The target is a bacterial carrier domain-containing protein, and its sequence is: MTLEQKIALLAETIETDSKNLILARSLDSLDEWDSLALISLIGMFSKSFGRNIPVETLKEFKTVQDIVNEMHE
The starting antibody, heavy chain then light, each numbered straight along the chain as shown: VH: QVQLQQSGSELVRPGASVKLSCKASGYTSTNQLVHWVKQRPGQGLEWIGTIFHRYGDTYYDEKFKNKATLTVDTSSSTAFMQLSSLTSEDSAVYFCTRFIRLIETGENAEYWGQGTLVTVSA VL: QAVVTQESALTTSPGETVTLTCRSSTGFVLVRESFNWVQEKPDHFFTGLIGDKSYRFPGVPARFSGSLIGHKAALTITGAQTEDESVYFCALLILYLLVFGGGTKLTVL

The predicted pose of the binder on its target:
């Protein structure tokens, strides 16, 4: 997947505008970054990438880049 | 306007099963947490379980994992809870509540259904 | 297993500021863990008030506010009105897990 495709999928998953997903952006600054976003990401990684990422790992993410780095098979 | 409409009251015999529904209108996203909650007369609220509407992943309170089965039909925005092997202890009002991110505003919102009365009577 | 504790009852008067509290036995585990506040009016009419990050849900009157201090959540009603007489439930939401408090009956005299 290209970077643009990953950003589009992430925007759809957490239900935000893709323009809000600059790689360096702090997740703590993103209003959509909440418990629903975490649950949605767990589902996305499983269904789209076949990966079961623990919630503990997701909690350690600080930026959009951290999520994008994990969006692979 | 998002609204949750639950199915009508049920009068059932012990040992039977019942399937309750909770339909969302005014909203098209499937990214929703749907919680099911039990309230018996004079008692507080008991969480039964949660289903993630988009993928159908389910999570149950231990007390209810052999009693309740949660499903969704994403095409109709309808969540279901089946209660099996009914006893008098299952007589209660059952609520669905949904936690949703509103597409138009990006805001989170919480909605409650009107409740479904289930009466288990011999 | 988390236990969520609330006052059983509180009394206030119209125009007064009243604060309801909610405490979790387990404390906070996630950065975005929330204490949700829900109002129950007669005939099982439930309305969500406050959610994650103490966010006031759309349509909820501005006199309702949420705050978080340590292991305690607070719902403050600034300038209570007679229609605020209700039962208020606190709920701890941790991902998909929901733990309710016993509810606080607020009387407005």
């Amino acid at each position: 997947m290209t970077l643009e495709q990953k950003i589009a999928l992430l925007a759809e998953t957490i239900e935000t505008d893709s323009k809000n997903l600059i790689l360096a952006r702090s997740l703590d600054s993103l209003d959509e970054w909440d418990s629903l976003a975490l649950i949605s990401l767990i589902g996305m990684f499983s269904k789209s990438f076949g990966r079961n990422i623990p919630v503990e790992t997701l909690k350690e993410f600080k930026t959009v880049q951290d999520i994008v780095n994990e969006m692979h098979e | 306007q998002v609204q949750l409409q639950q199915s009508g009251s049920e009068l059932v015999r012990p040992g039977a099963s019942v399937k309750l529904s909770c339909k969302a209108s005014g909203y098209t996203s499937t990214n929703q947490l749907v919680h099911w909650v039990k309230q018996r007369p004079g008692q507080g609220l008991e969480w039964i379980g949660t289903i993630f509407h988009r993928y159908g992943d389910t999570y149950y309170d231990e007390k209810f994992k052999n009693k309740a089965t949660l499903t969704v039909d994403t095409s109709s925005s309808t969540a279901f809870m089946q209660l099996s092997s009914l006893t008098s202890e299952d007589s209660a009002v059952y609520f669905c509540t949904r936690f949703i991110r509103l597409i138009e505003t990006g805001e989170n919102a919480e909605y409650w259904g009107q409740g479904t009365l289930v009466t288990v009577s011999a | 297993q988390a236990v969520v504790t609330q006052e059983s009852a509180l009394t206030t008067s119209p125009g007064e500021t009243v604060t309801l509290t909610c405490r979790s036995s387990t404390g906070f585990v996630l950065v975005r863990e929330s204490f949700n506040w829900v109002q129950e009016k007669p005939d099982h009419f439930f309305t969500g008030l406050i959610g994650d990050k103490s966010y006031r849900f759309p349509g909820v009157p501005a006199r309702f506010s949420g705050s978080l201090i340590g292991h305690k959540a607070a719902l403050t009603i600034t300038g209570a009105q007679t229609e605020d007489e209700s039962v208020y439930f606190c709920a701890l939401l941790i991902l998909y897990l929901l733990v309710f408090g016993g509810g606080t009956k607020l009387t407005v005299l």
No binding was measured for any of this; the structures and the effects on binding are all computed predictions.

Swap in heavy L33F/R54H and the starting antibody, our first lead, is predicted to end up a weaker binder, so it stays the lead. Leu33, in CDR-H1, rests on target Leu36 and Ile39, while Arg54, in CDR-H2, forms a salt bridge with target Glu12. Neither replacement gets a reliable modelled placement. Histidine is usually a poorer positive partner for a glutamate than arginine, which may contribute, but the two changes aren't separated here.

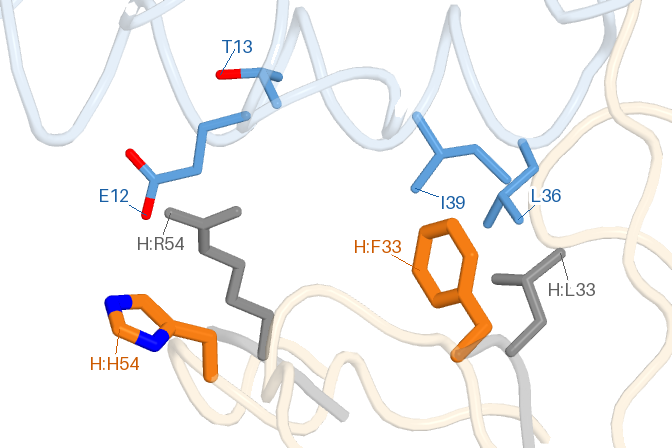
Close-up of heavy L33F and R54H, the variant laid onto the earlier design's pose, with old side chains in gray, new ones in orange, and target Glu12, Thr13, Leu36 and Ile39 in blue. Throughout, dashed lines are the polar contacts of just the one model drawn; only those that persist from model to model count as bonds in the text.

When introduced into this binder, heavy N31Y is predicted to impair binding to the target, and the lead is unchanged. Asn31, in CDR-H1, hydrogen-bonds to the backbone of target Thr13 and lies against Glu15. The model can't place Tyr31 dependably, so its new contacts are unknown. Tyrosine is much bulkier than asparagine, and perhaps this version of the interface has trouble accommodating it.

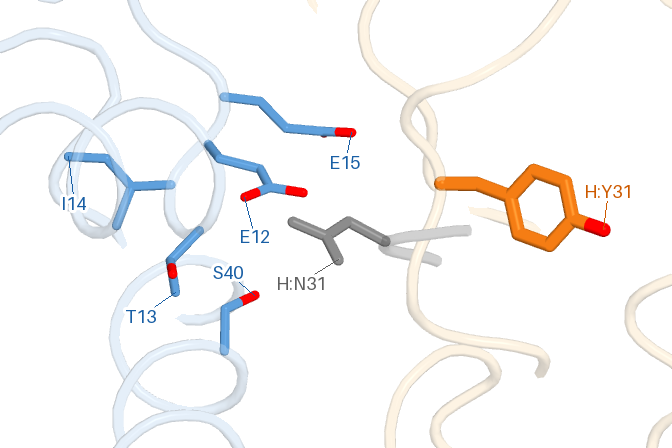
Close-up of heavy N31Y, the variant laid onto the earlier design's pose, with target Glu12, Thr13, Ile14, Glu15 and Ser40.

Predicted binding strength for the heavy Y55F/G106N variant seems level with the current lead, which we keep. Tyr55, in CDR-H2, covers target Gly43, Met44 and Lys47, and Phe55 covers the same three. In CDR-H3, Gly106 has only a marginal contact with target Glu32, whereas Asn106 hydrogen-bonds to it. Light Lys53 also gains a hydrogen bond to the backbone of Trp33, but heavy Arg101 loses its contact with Leu36. These gains and losses may roughly cancel.

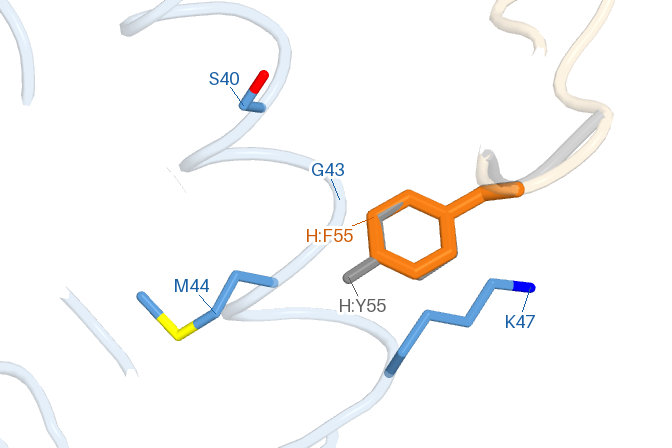
Close-up of heavy Y55F, with target Ser40, Gly43, Met44 and Lys47.

Swap in heavy R101N and the binder is expected to end up weaker; the lead stands. Arg101, in CDR-H3, does a lot of work: a salt bridge with target Asp34, hydrogen bonds to the backbones of Ile14 and Glu32, and contacts with Glu15, Glu32 and Leu36. Asn101 has no trustworthy modelled position. It is shorter and uncharged, so it probably can't replace that positive charge in an acidic neighborhood.

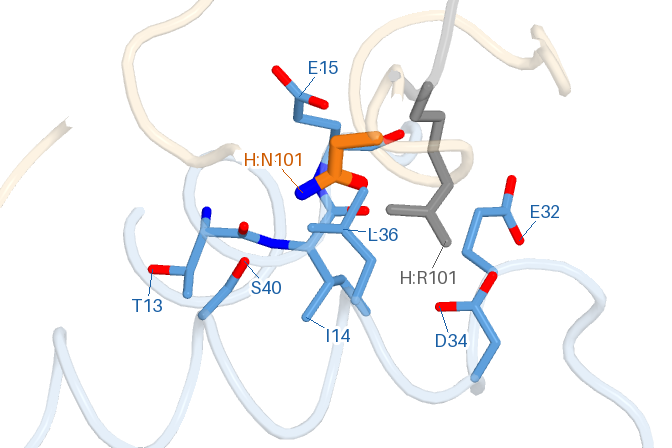
Close-up of heavy R101N, the variant laid onto the earlier design's pose, with target residues including Glu15, Glu32, Asp34 and Leu36.

When introduced into this binder, light L97M has no predicted effect on binding to the target, and the lead carries on as before. Residue 97 is in CDR-L3 but has no lasting target contact as either leucine or methionine. Trading one hydrophobic side chain for another there plausibly matters little. Heavy Arg101 loses its contact with target Leu36 in this model, without a visible penalty.

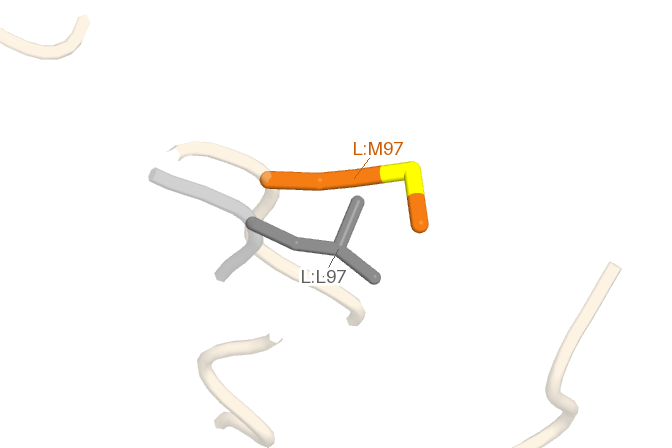
Close-up of light L97M, with no target residue close enough to be drawn.

Binding strength for the light L30E variant is predicted to be level with the current lead, so nothing is carried forward. Leu30, in CDR-L1, touches target Lys59. Glu30 has the opposite charge to that lysine, yet shows no steady contact with it. Light Lys53 picks up a hydrogen bond to the backbone of Trp33, while heavy Arg101 loses its bond to the backbone of Ile14 and its contact with Glu15. The leucine contact is probably a minor one.

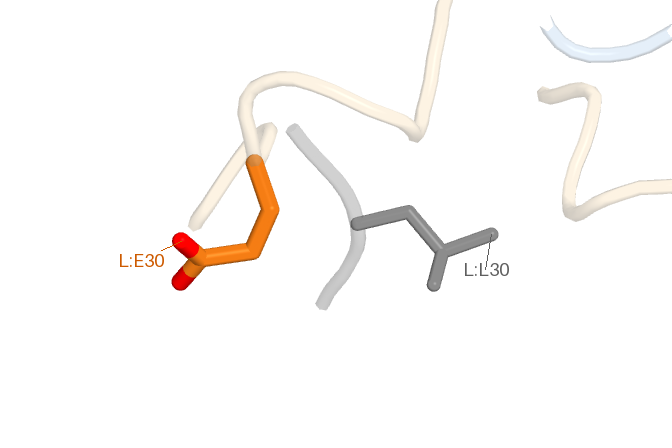
Close-up of light L30E, the old binder laid onto the new pose, with no target residue close enough to be drawn.

Swap in heavy R101G/light L95V and the binder is predicted to end up weaker, leaving the lead in place. Glycine strips away the whole Arg101 side chain, with its salt bridge to target Asp34 and its hydrogen bonds. Light Leu95, in CDR-L3, sits against target Leu38, Ile39 and Val55, and valine is a smaller hydrophobic. Neither new residue is modelled with confidence. Losing the arginine's charge is a likely contributor, though the pair can't be untangled.

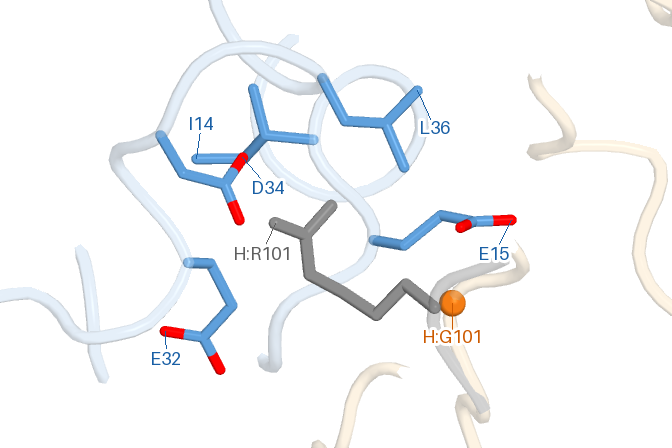
Close-up of heavy R101G, the variant laid onto the earlier design's pose, with target Ile14, Glu15, Glu32, Asp34 and Leu36.

When introduced into this binder, heavy S29N is predicted to have no real effect on binding to the target; the lead is retained. Ser29, in CDR-H1, hydrogen-bonds to target Glu15, and Asn29 only grazes it. Both side chains are small, polar and uncharged, and other heavy-chain residues also reach Glu15, so this one bond may be worth little.

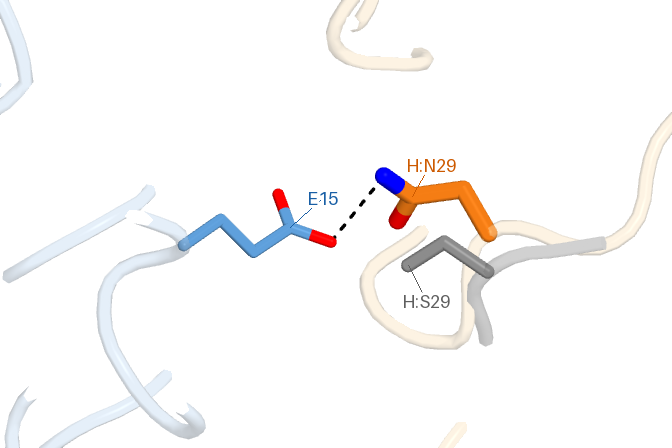
Close-up of heavy S29N, with target Glu15.

Predicted binding strength for the heavy F52M variant seems level with the current lead, and phenylalanine stays. Phe52, in CDR-H2, lies on target Ile39 and Ser40, and Met52 does the same. A hydrogen bond to Glu15 passes from heavy Ser29 to Thr30, and light Arg32 loses its contact with Trp33. Methionine is also large and hydrophobic, which probably explains why it can stand in.

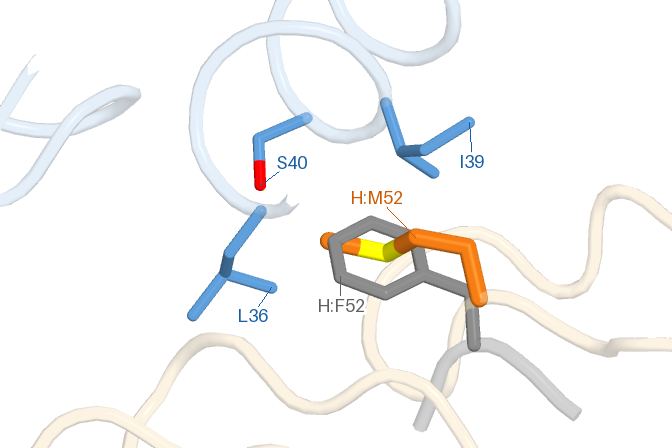
Close-up of heavy F52M, with target Leu36, Ile39 and Ser40.

Swap in light L30W/K53D and the binder is predicted to end up weaker, so the lead doesn't move. Leu30 touches target Lys59; Lys53, in CDR-L2, sits at the edge of Leu30, Asp31 and Trp33 of the target. The model gives neither new side chain a dependable position. Asp53 would put a negative charge near target Asp31, a plausible source of repulsion, but Trp30 could equally be at fault.

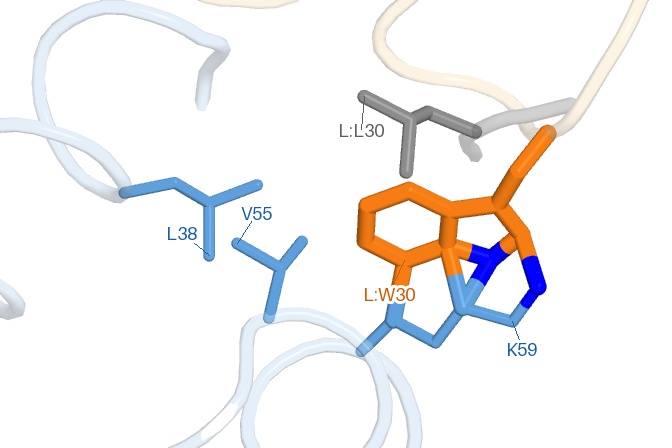
Close-up of light L30W, with target Leu38, Val55 and Lys59.

When introduced into this binder, heavy L33A is predicted to impair binding to the target, and Leu33 is kept. The leucine rests on target Leu36 and Ile39, while Ala33 has no confident placement. This change is tested alone, so the loss belongs to position 33. Alanine is still hydrophobic but much smaller, and it likely leaves those two residues poorly covered.

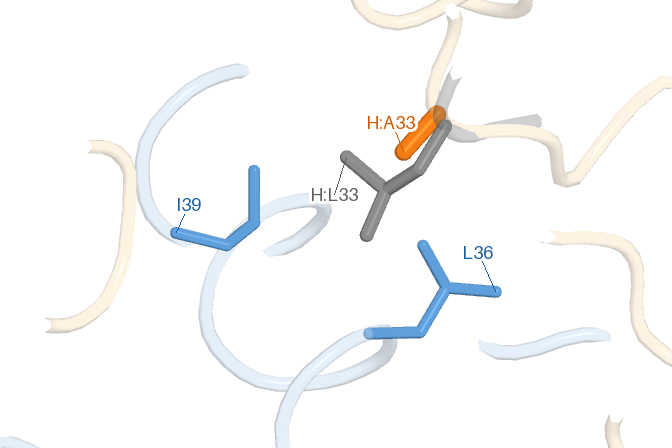
Close-up of heavy L33A, with target Leu36 and Ile39.

Binding strength for the light R32F variant is predicted to be far higher than for the current lead, so this becomes the new lead. Arg32, in CDR-L1, has a salt bridge with target Asp28, a hydrogen bond to the backbone of Trp33 and a backbone hydrogen bond to Ser35. Phe32 gives those up and lies against Trp33, Asp34, Ser35, Leu38 and Lys59. An aromatic side chain probably suits the hydrophobic part of this patch, Trp33 and Leu38, better than a charged one.

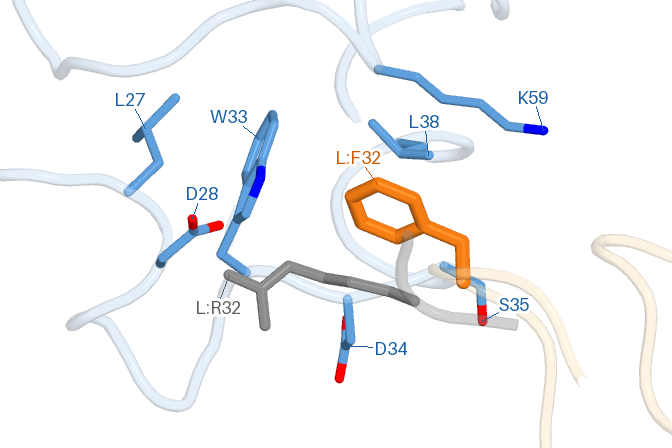
Close-up of light R32F, with target residues including Asp28, Trp33, Asp34, Leu38 and Lys59.

Swap heavy Y55F into the new lead and the result is predicted to bind about equally well, so Tyr55 stays. Tyr55 touches target Gly43 and Lys47 in this model, and Phe55 touches those plus Met44. Heavy Arg101 loses its hydrogen bond to the backbone of Ile14. The ring is kept and only the hydroxyl goes, which may be why little changes here.

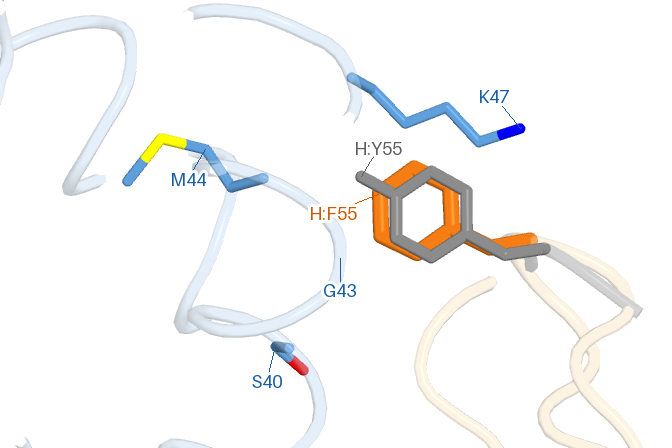
Close-up of heavy Y55F, with target Ser40, Gly43, Met44 and Lys47.

When introduced together into this binder, heavy N31Y/light V31R are predicted to improve binding to the target, and both go into the new lead. Heavy Asn31 bonds to the backbone of Thr13 and to Ser40; Tyr31 instead hydrogen-bonds to Glu12 and lies along Glu12, Thr13 and Glu15. Light Val31, in CDR-L1, has no steady contact, whereas Arg31 forms a salt bridge with Asp28 and a hydrogen bond to the backbone of Trp33. The new charge pairing is a plausible help. Heavy N31Y looked unfavorable alone in the starting antibody, so its own share is unclear.

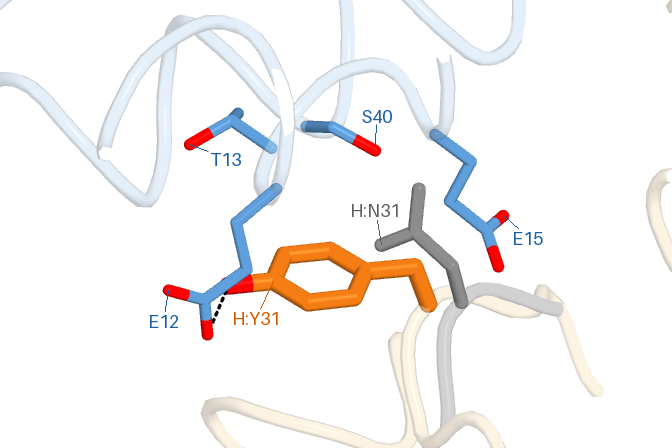
Close-up of heavy N31Y, with target Glu12, Thr13, Glu15 and Ser40.

Predicted binding strength for the heavy L33F/Y55W variant seems lower than for the current lead, which remains. Phe33 still rests on target Leu36 and Ile39, Trp55 still covers Gly43, Met44 and Lys47, and Phe52 even gains a contact with Leu36. The contact list therefore doesn't explain the drop. Both new side chains are bulkier, so crowding is possible, but which one is responsible can't be told.

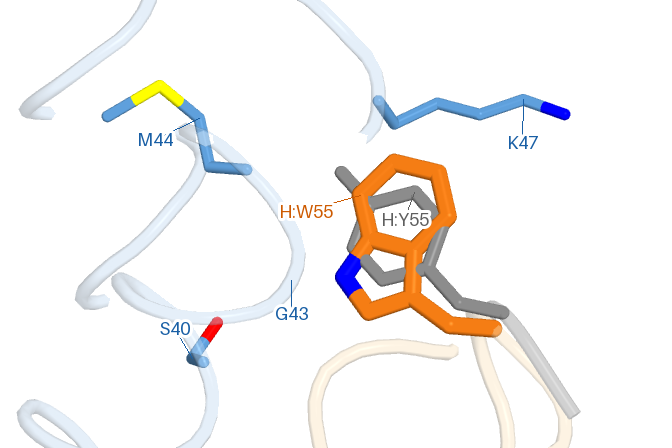
Close-up of heavy Y55W, with target Ser40, Gly43, Met44 and Lys47.

Swap in heavy Y55F on this lead and the binder is predicted to end up far weaker; tyrosine stays. Phe55 keeps target Gly43 and Lys47 but loses Met44, and heavy Arg54 loses its salt bridge with Glu12. That lost charge pair may contribute, yet it seems a thin explanation for so large a drop, especially as the same change looks neutral in the previous lead.

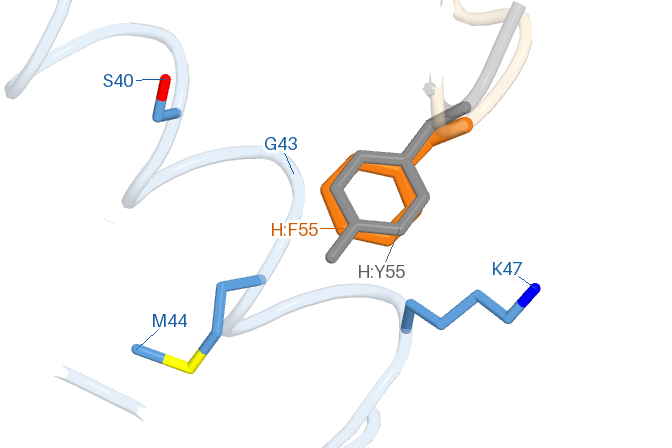
Close-up of heavy Y55F, with target Ser40, Gly43, Met44 and Lys47.

When introduced into this binder, light K53N/Y96I is predicted to impair binding to the target severely, and neither change is kept. Lys53 only skims target Asp31, and Asn53 has no steady contact. In CDR-L3, Ile96 still touches Ile39, as Tyr96 does. Meanwhile heavy Tyr31 turns from Glu12 toward Ile14, Leu36 and Ser40. Losing a positive charge near Asp31 may hurt, but the contacts don't account for the size of the effect or apportion it.

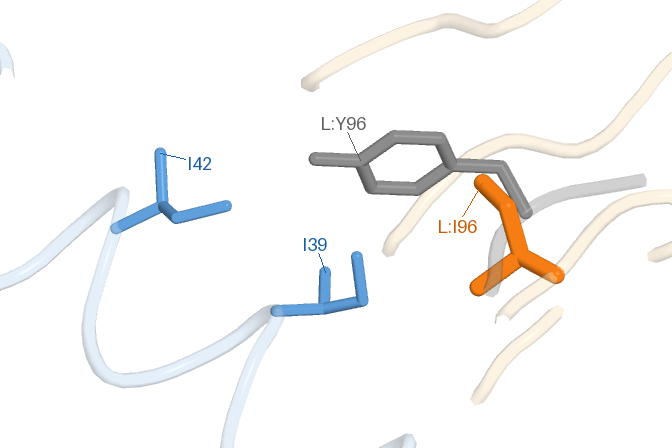
Close-up of light Y96I, with target Ile39 and Ile42.

Binding strength for the heavy F52H variant is predicted to be higher than for the current lead, so His52 is carried forward. Phe52 lies on target Ile39 and Ser40; His52 keeps both contacts and adds a hydrogen bond to Ser40. Heavy Tyr59 also comes to rest on Ile39. Histidine is both aromatic and polar, which probably suits a spot with a hydrophobic residue beside a hydroxyl.

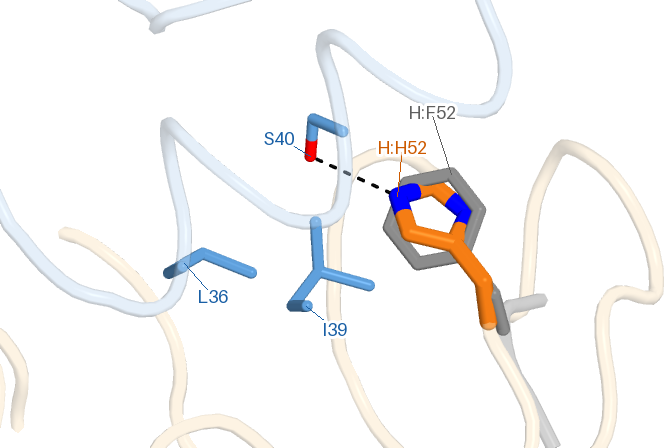
Close-up of heavy F52H, with target Leu36, Ile39 and Ser40.

That variant is the overall best, predicted to bind far more strongly than the starting antibody. It combines light R32F, heavy N31Y, light V31R and heavy F52H: VH: QVQLQQSGSELVRPGASVKLSCKASGYTSTYQLVHWVKQRPGQGLEWIGTIHHRYGDTYYDEKFKNKATLTVDTSSSTAFMQLSSLTSEDSAVYFCTRFIRLIETGENAEYWGQGTLVTVSA VL: QAVVTQESALTTSPGETVTLTCRSSTGFVLRFESFNWVQEKPDHFFTGLIGDKSYRFPGVPARFSGSLIGHKAALTITGAQTEDESVYFCALLILYLLVFGGGTKLTVL

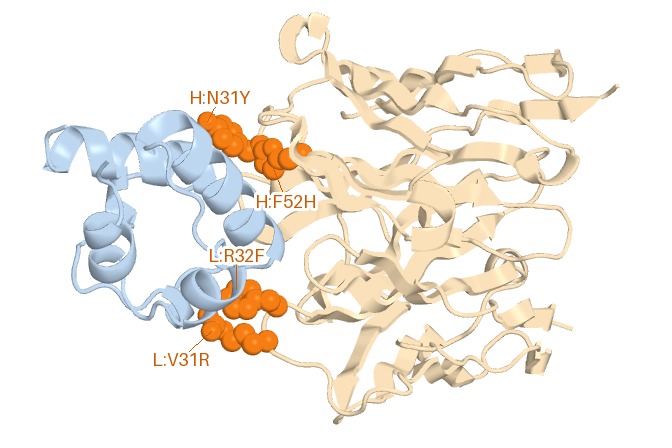
The whole final complex, with the target in pale blue, the binder in pale orange, and the side chains that differ from the start as orange spheres.

So what does this target want from a binder? The predictions favor a hydrophobic center ringed by well-placed charge. At heavy 33, keep leucine against Leu36 and Ile39: alanine looks too small, and phenylalanine appears only in losing pairs. At light 32, phenylalanine against Trp33 and Leu38 is the largest single gain. At heavy 52, a sizeable side chain over Ile39 works, and histidine, which also bonds to Ser40, comes out ahead of phenylalanine.

Around that center the target is acidic, and heavy Arg101 is the residue to protect, since it reaches Glu15, Glu32 and Asp34 and neither asparagine nor glycine replaces it. Light Arg31 opposite Asp28 looks useful, though it arrived together with heavy Tyr31. Keeping light Lys53 near Asp31 is the cautious choice, because both pairs that remove it lose. Keep heavy Tyr55 too: phenylalanine is tolerated in earlier leads but costly once the other changes are in. Light 30 and 97 and heavy 29 tolerate the single changes tried, so they are less promising places to look for gains. Finally, retest changes as the lead evolves, because heavy 31 and 55 both show that a predicted effect can depend on the rest of the binder.